The surface that this binder covers on poly(hydroxyalkanoate) granule-associated protein is broad and mostly helical, with aliphatic and aromatic side chains interspersed with a few charged ones.

Target sequence: MAARFTKLQNAIGKGLKDMAVKAAIEQIDYWDEQLKGVEVSGTKGIVTDLHSLKAKLQASEPDGEAVKKLLDDLGAKTARLAGRVDDEKLGATLKDVGEGLEKSA

The starting design is a 75-residue minibinder: SNKILSDFLVFLQGLINLITIMNLIKKIKELLKKADEDEEAEKKIEELAKELAETEKKMEANQKEVDAIKAAAAQ

Folding the sequences together gives this model.
Amino acid sequence: MAARFTKLQNAIGKGLKDMAVKAAIEQIDYWDEQLKGVEVSGTKGIVTDLHSLKAKLQASEPDGEAVKKLLDDLGAKTARLAGRVDDEKLGATLKDVGEGLEKSA
Amino acid sequence: SNKILSDFLVFLQGLINLITIMNLIKKIKELLKKADEDEEAEKKIEELAKELAETEKKMEANQKEVDAIKAAAAQ
């Protein structure tokens, strides 16, 4: 049993989650700045959620439930943008990704 | 505006991968505690490990897309 799951336990032990968290933190400042130039109603609420997400992820022991709640809220705000953009393809994608984020949280 | 939002959605796909990884690792750790006693737990661990490997591949592909977006913006 232990040998059968050794590769899995090693992957978890090597901090796959920590790598994903680090990647997210490193990108938030970039998207924060890029989104401030977007003149679509509701974008400021998304920027606020990104600031909160960065703070939660930088905690020494990130609260997984708090992170999930923020991502749920971020997903809802993203989906709401679908009706506020002129591009139908972009609107559909905003809805799909926003709802995907909500469902995954 | 539309280009920025489109590229931002690539980052949000990465956050979906983050949630997925968090959920899978939590489930696998709980099941590992009882794998010796429960054949269904062992079978479920194998299923979740496959999902974790698939998610790792999505994470790597997503990071390449984000890197390309940022490299293009820097030019």

Its first helix lays nonpolar side chains against target residues such as W31, L71 and V97, while its second runs from the target's F5 past L16 to Y30. Each trial mutates the baseline, meaning the best design so far. All structures and binding effects described here are computed, so however plausible they seem, they remain unmeasured predictions.

Trial 1 makes F8M, L15I and K26Y in the first helix, and the design ranks worse. M8 keeps the phenylalanine's contacts with the target's W31 and I46 but loses L35 and L50, suggesting that a slender chain fills this space less well than a ring. I15 trades target L71 for L101, and Y26 removes a positive charge near target K68 without finding a lasting partner.

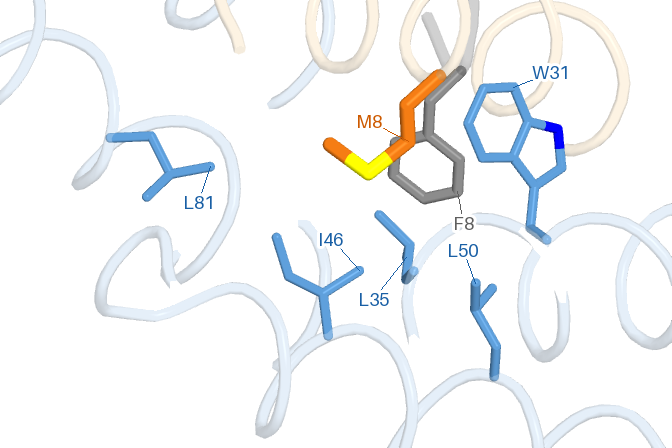
F8M is shown with the old side chain in gray, the new one in orange, and target residues W31, L35, I46, L50 and L81 in blue. Only one of the repeated predictions is pictured each time, with dashes for its possible hydrogen bonds; only those that persist from model to model count as bonds in the text.

Trial 2 combines M59L and Q63N in the second helix and is predicted to be harmless, though no improvement. The shorter amide at 63 still hydrogen-bonds to the target's Q27, while L59 only grazes target A20, against which methionine packs. The baseline stands.

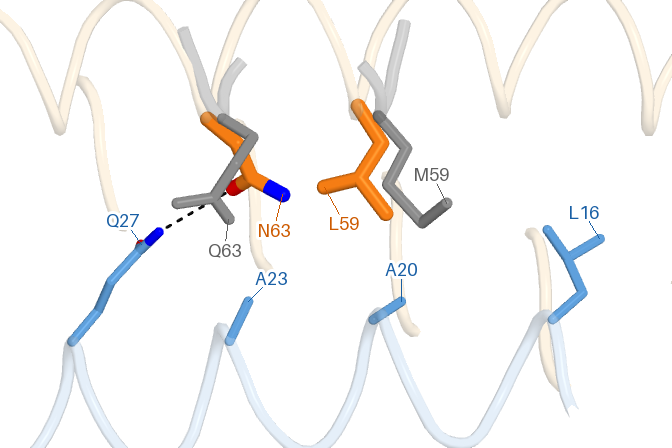
Q63N and M59L appear beside target L16, A20, A23 and Q27.

In trial 3, L5K and I19S in the first helix are predicted to diminish binding. K5 keeps target L90 and exchanges V38 for V85. S19 hydrogen-bonds to the backbone of target S104 but gives up isoleucine's packing against L71, S104 and A105, a loss that the new bond may not repay.

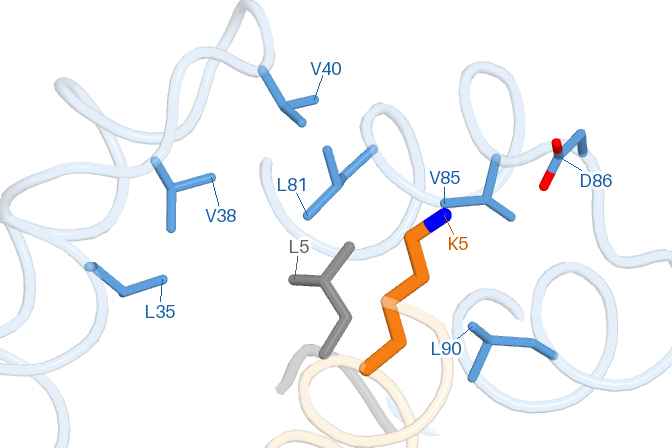
L5K is drawn with target residues including V38, V85 and L90.

Trial 4 introduces A35M in the connecting loop with E42W and E46Q in the second helix, and it ranks far worse. In the baseline, both glutamates form salt bridges with the target's R4 and lie against F5, while binder A35 just reaches target M1. Lost charge pairing is a plausible cause, but the mutant cannot be placed reliably on the target, so its contacts are unknown.

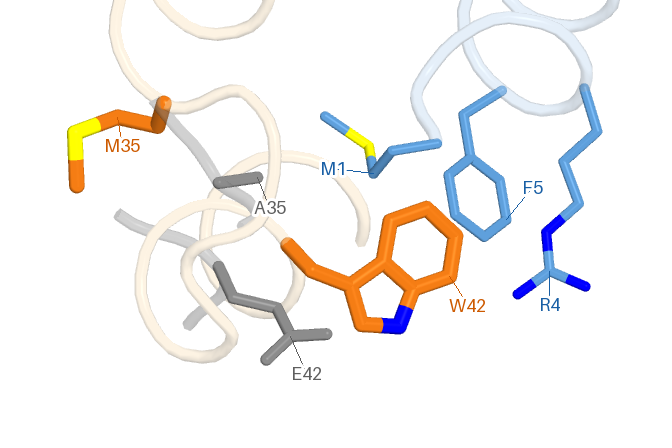
E42W and A35M are shown with target M1, R4 and F5.

Trial 5, with V10I in the first helix and V66F in the second, outperforms the baseline in silico. Position 10 makes no persistent target contact with either side chain. At 66, valine reaches only the target's Q27, whereas phenylalanine spreads across E26, Q27 and Y30. This wider coverage is the likelier explanation, although the mutations are not tested separately. Both are carried forward.

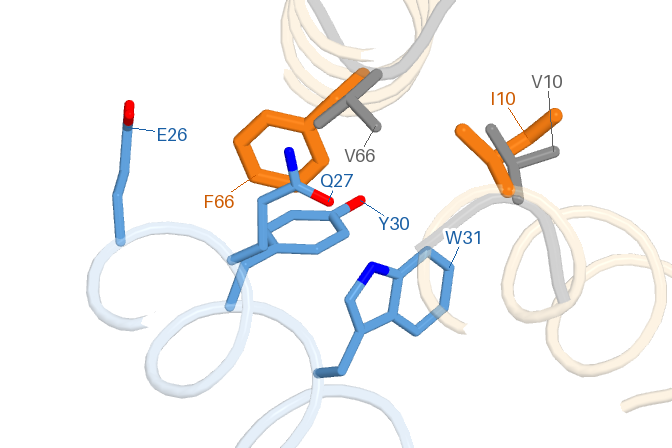
V66F and V10I are shown with target E26, Q27, Y30 and W31.

Trial 6 places I4M, L15W and I28M in the first helix and is predicted to be very harmful. W15 adds the target's A24, I28, L57 and V67 to its neighbors while losing L101. Meanwhile M4 loses target Q34 and V38, and M28 leaves target L8 and I12. A longer contact list need not mean a better fit, since the bulky indole may disturb packing on either side.

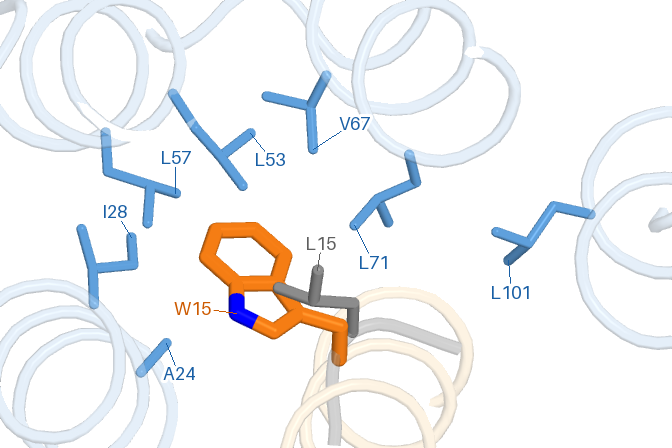
L15W is drawn among target A24, I28, L53, L57, V67, L71 and L101.

For trial 7, D7V and F11L in the first helix join I45V in the second, and together they are predicted to boost binding. Aspartate at 7 lies against the target's W31; valine touches both Y30 and W31, probably suiting these rings better than a carboxylate does. L11 retains target Q27, I28, W31 and L50, and V45 retains target F5. The binder's I4 also gains a backbone hydrogen bond to target W31. All three mutations enter the baseline.

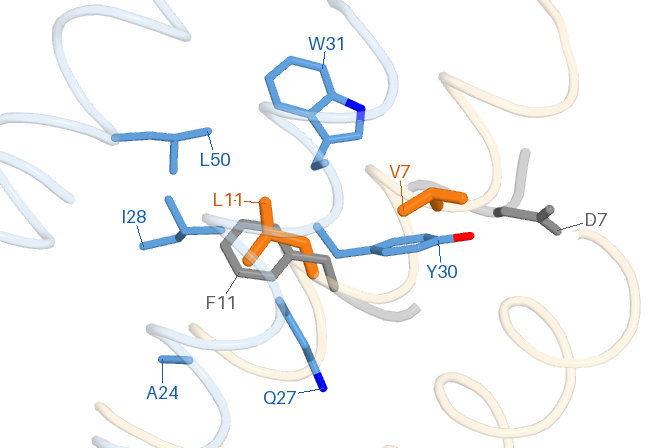
F11L and D7V appear with target residues including Q27, I28, Y30, W31 and L50.

Trial 8 tests K29E in the first helix and D36E in the loop, and the ranking is essentially unchanged. E29 largely withdraws from the target's I12. E36 rests against target M1, replacing aspartate's hydrogen bond to that residue's backbone and its contact with A2. These peripheral positions seem tolerant, and neither mutation is kept.

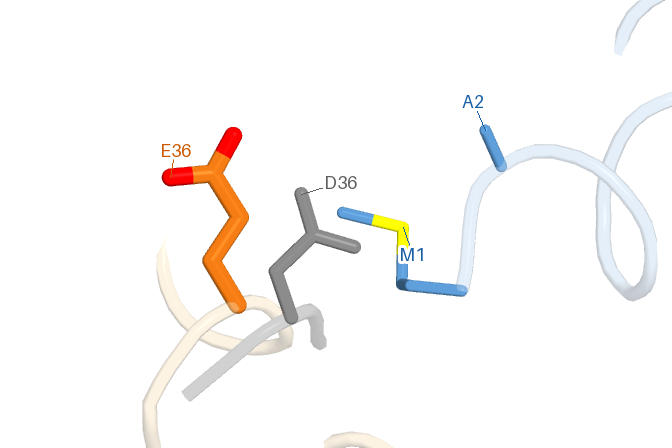
D36E is shown beside target M1 and A2.

Trial 9 spreads V7W, D36I and F66H over both helices and the loop, and it underperforms badly in silico. W7 loses the target's Y30, I36 loses the hydrogen bond to target M1, and H66 loses target E26. Because every site gives something up, no single mutation can be blamed.

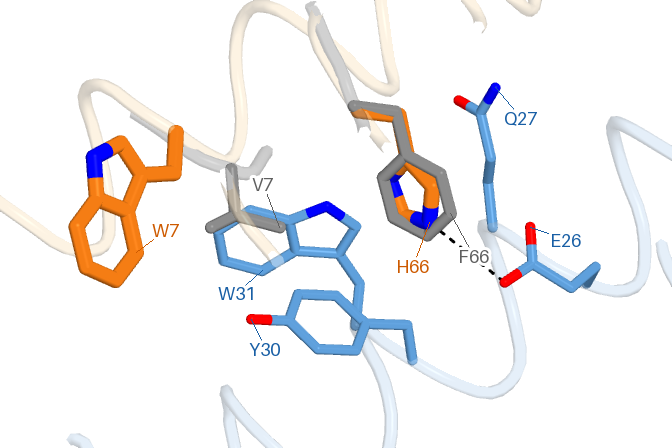
F66H and V7W are drawn with target E26, Q27, Y30 and W31.

Trial 10 pairs V7W with L32T, late in the first helix, and ranks worse. This time W7 touches the target's Y30 and Q34 but leaves W31, and T32 gives up leucine's packing against target M1 and F5. In neither trial does tryptophan touch both aromatic rings as valine does, which suggests that position 7 suits a compact side chain.

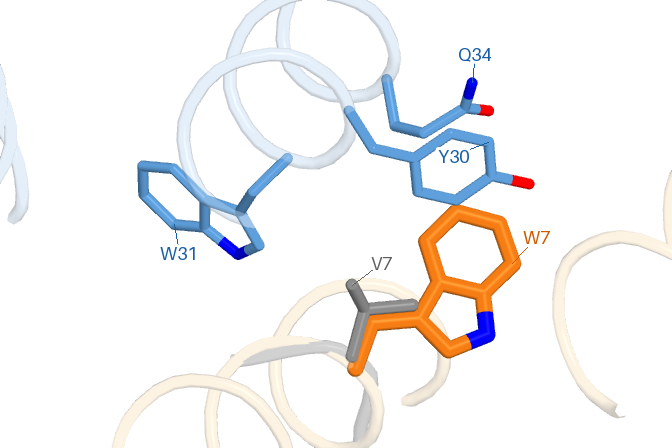
V7W appears beside target Y30, W31 and Q34.

In trial 11, the first-helix mutations L9T and L11F are predicted to diminish binding sharply. T9 keeps the target's T93 and L94 but no longer reaches V97. F11 has the same partners as leucine, yet the binder's I4 loses its hydrogen bond and packing with target W31. A shorter, more polar residue at 9 and extra bulk at 11 could both contribute.

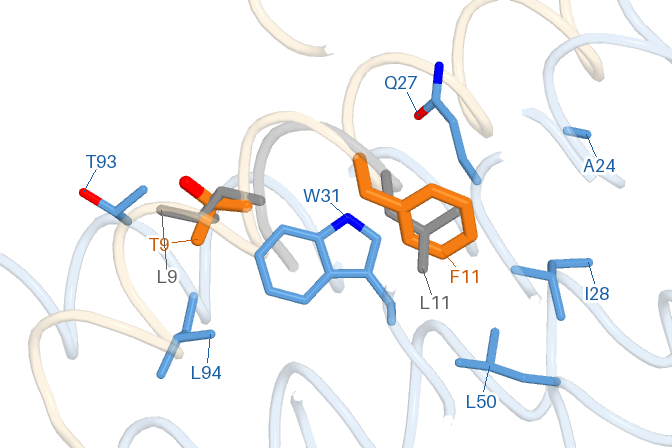
L11F and L9T are shown with target residues including Q27, W31, T93 and L94.

Trial 12 makes I19K in the first helix and M59F in the second, a pair predicted to be helpful. K19 preserves isoleucine's packing against the target's L71 and S104, while adding a salt bridge to D72 and hydrogen bonds to the backbone of L101, E102 and S104. Its amino group appears to cap the end of a target helix, which may outweigh repulsion from nearby target K68. F59 keeps methionine's contacts with target L16, M19 and A20 and adds A23. The pair joins the baseline.

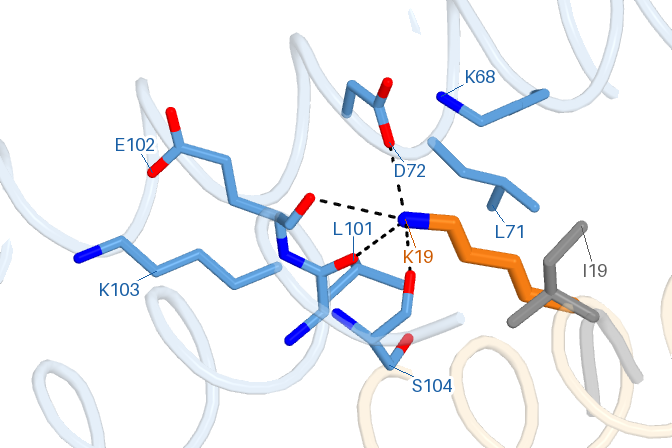
I19K is drawn with target K68, L71, D72 and L101 through S104.

With L11Y in the first helix and E46Y in the second, trial 13 underperforms in silico. Y11 hydrogen-bonds to the backbone of the target's A24 but loses leucine's contacts with I28 and L50. Y46 reaches target F5, whereas the baseline glutamate now has no stable partner. The gains apparently fail to offset the lost nonpolar packing.

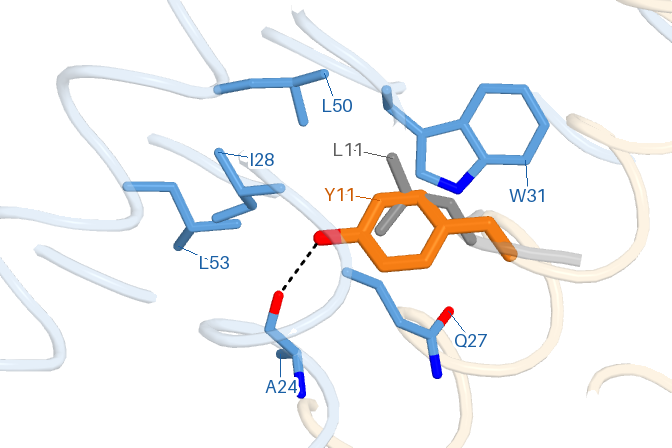
L11Y appears among target A24, Q27, I28, W31, L50 and L53.

Trial 14 tries L11S together with A49F in the second helix and is predicted to be harmful. S11 hydrogen-bonds to the target's Q27 and W31 but, like tyrosine, loses I28 and L50. F49 extends alanine's contact with target L8 to F5 and I12. The recurring loss suggests that hydrophobic fit matters more at 11 than hydrogen bonding does.

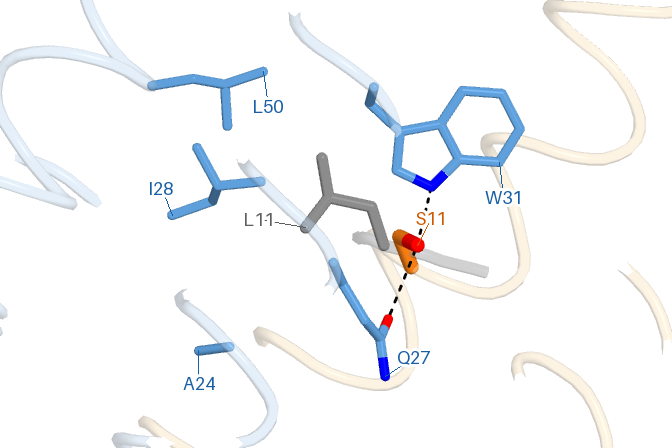
L11S is shown with target A24, Q27, I28, W31 and L50.

Trial 15 restores two starting residues through K19I and F66V, and the result ranks far worse. I19 still packs against the target's L71 and S104, but its side chain cannot form the salt bridge or the hydrogen bonds. V66 retreats to target Q27 alone. This supports the value of K19 and F66 together without dividing the credit.

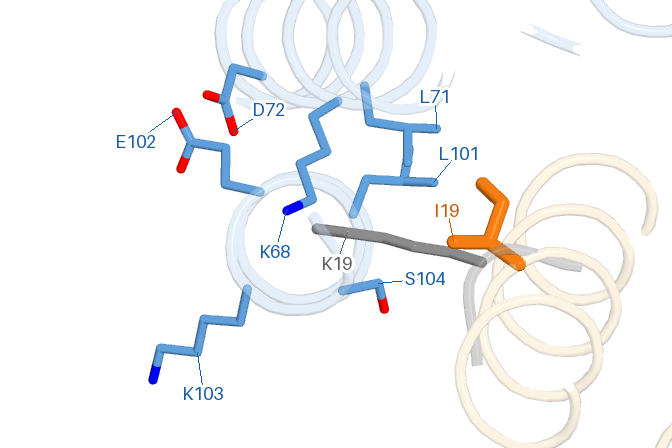
K19I is drawn with target residues including L71, D72, L101, E102 and S104.

Trial 16 combines L9T, F59M and F66V and is predicted to be strongly harmful. On the target, T9 loses V97, M59 loses M19 and A23, and V66 loses E26 and Y30. Each replacement is smaller than the residue it displaces, so thinner packing along both binder helices is a reasonable explanation.

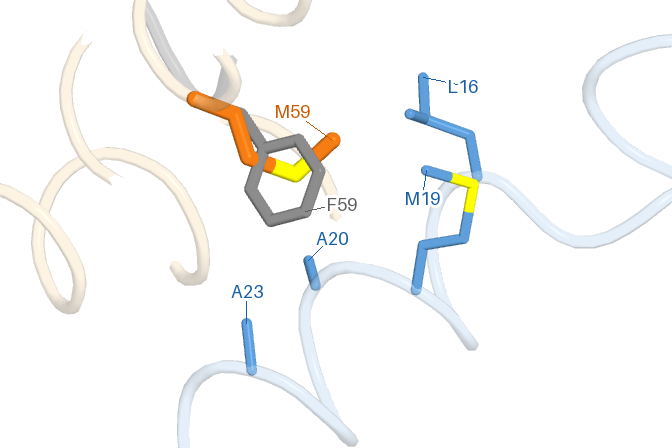
F59M appears beside target L16, M19, A20 and A23.

In trial 17, M22L in the first helix and E46R in the second rank about level with the baseline. L22 keeps the target's K17 but loses V67. R46 gains contact with target F5 while bringing a positive charge near target R4, which now forms a salt bridge with the binder's D36. The gains and losses may cancel, and neither mutation is adopted.

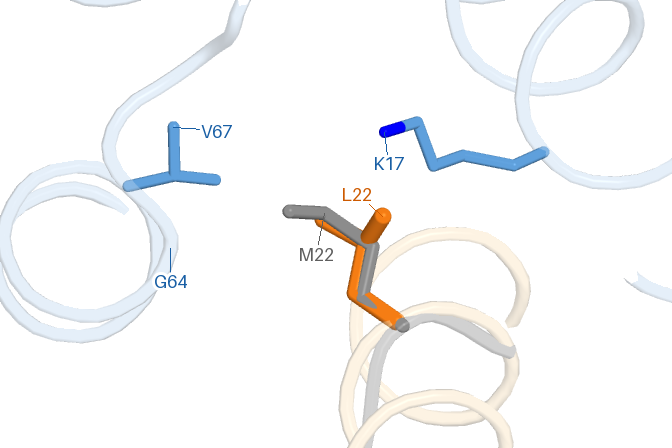
M22L is shown with target K17, G64 and V67.

The best design overall is the one from trial 12, carrying D7V, V10I, F11L, I19K, I45V, M59F and V66F. It ranks far better than the start, and its interface is predicted with confidence.

Final sequence: SNKILSVFLILLQGLINLKTIMNLIKKIKELLKKADEDEEAEKKVEELAKELAETEKKFEANQKEFDAIKAAAAQ

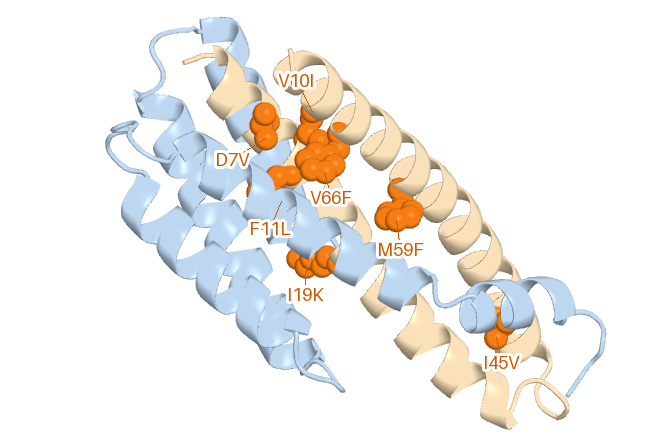
The final complex is shown with the target in pale blue, the binder in pale orange, and side chains that differ from the start as orange spheres.

Against this target, the predictions favor a first helix with a continuous nonpolar face, formed by binder I4, L5, F8, L9, L12, L15, I16 and L18. Within it, they favor a compact hydrophobic residue at 7, against the target's Y30 and W31, and leucine at 11, reaching target I28 and L50. Position 19 suits lysine, which can pack along its length while pairing with target D72 and bonding to nearby backbone. On the second helix, the preferred pattern is phenylalanine at 59 and 66, covering the target from L16 to Y30, with an amide at 63 for target Q27 and glutamate at 42 for target R4.

Because the mutations come in groups, these preferences are inferences, as are the warnings. The predictions disfavor designs with tryptophan at 7 or 15, hydroxyl-bearing residues at 9, 11 or 19, smaller replacements for the phenylalanines at 8, 59 and 66, or removal of both acidic residues near target R4. They tend to reward a new polar bond when the existing packing survives, and to penalize designs that trade packing away for one.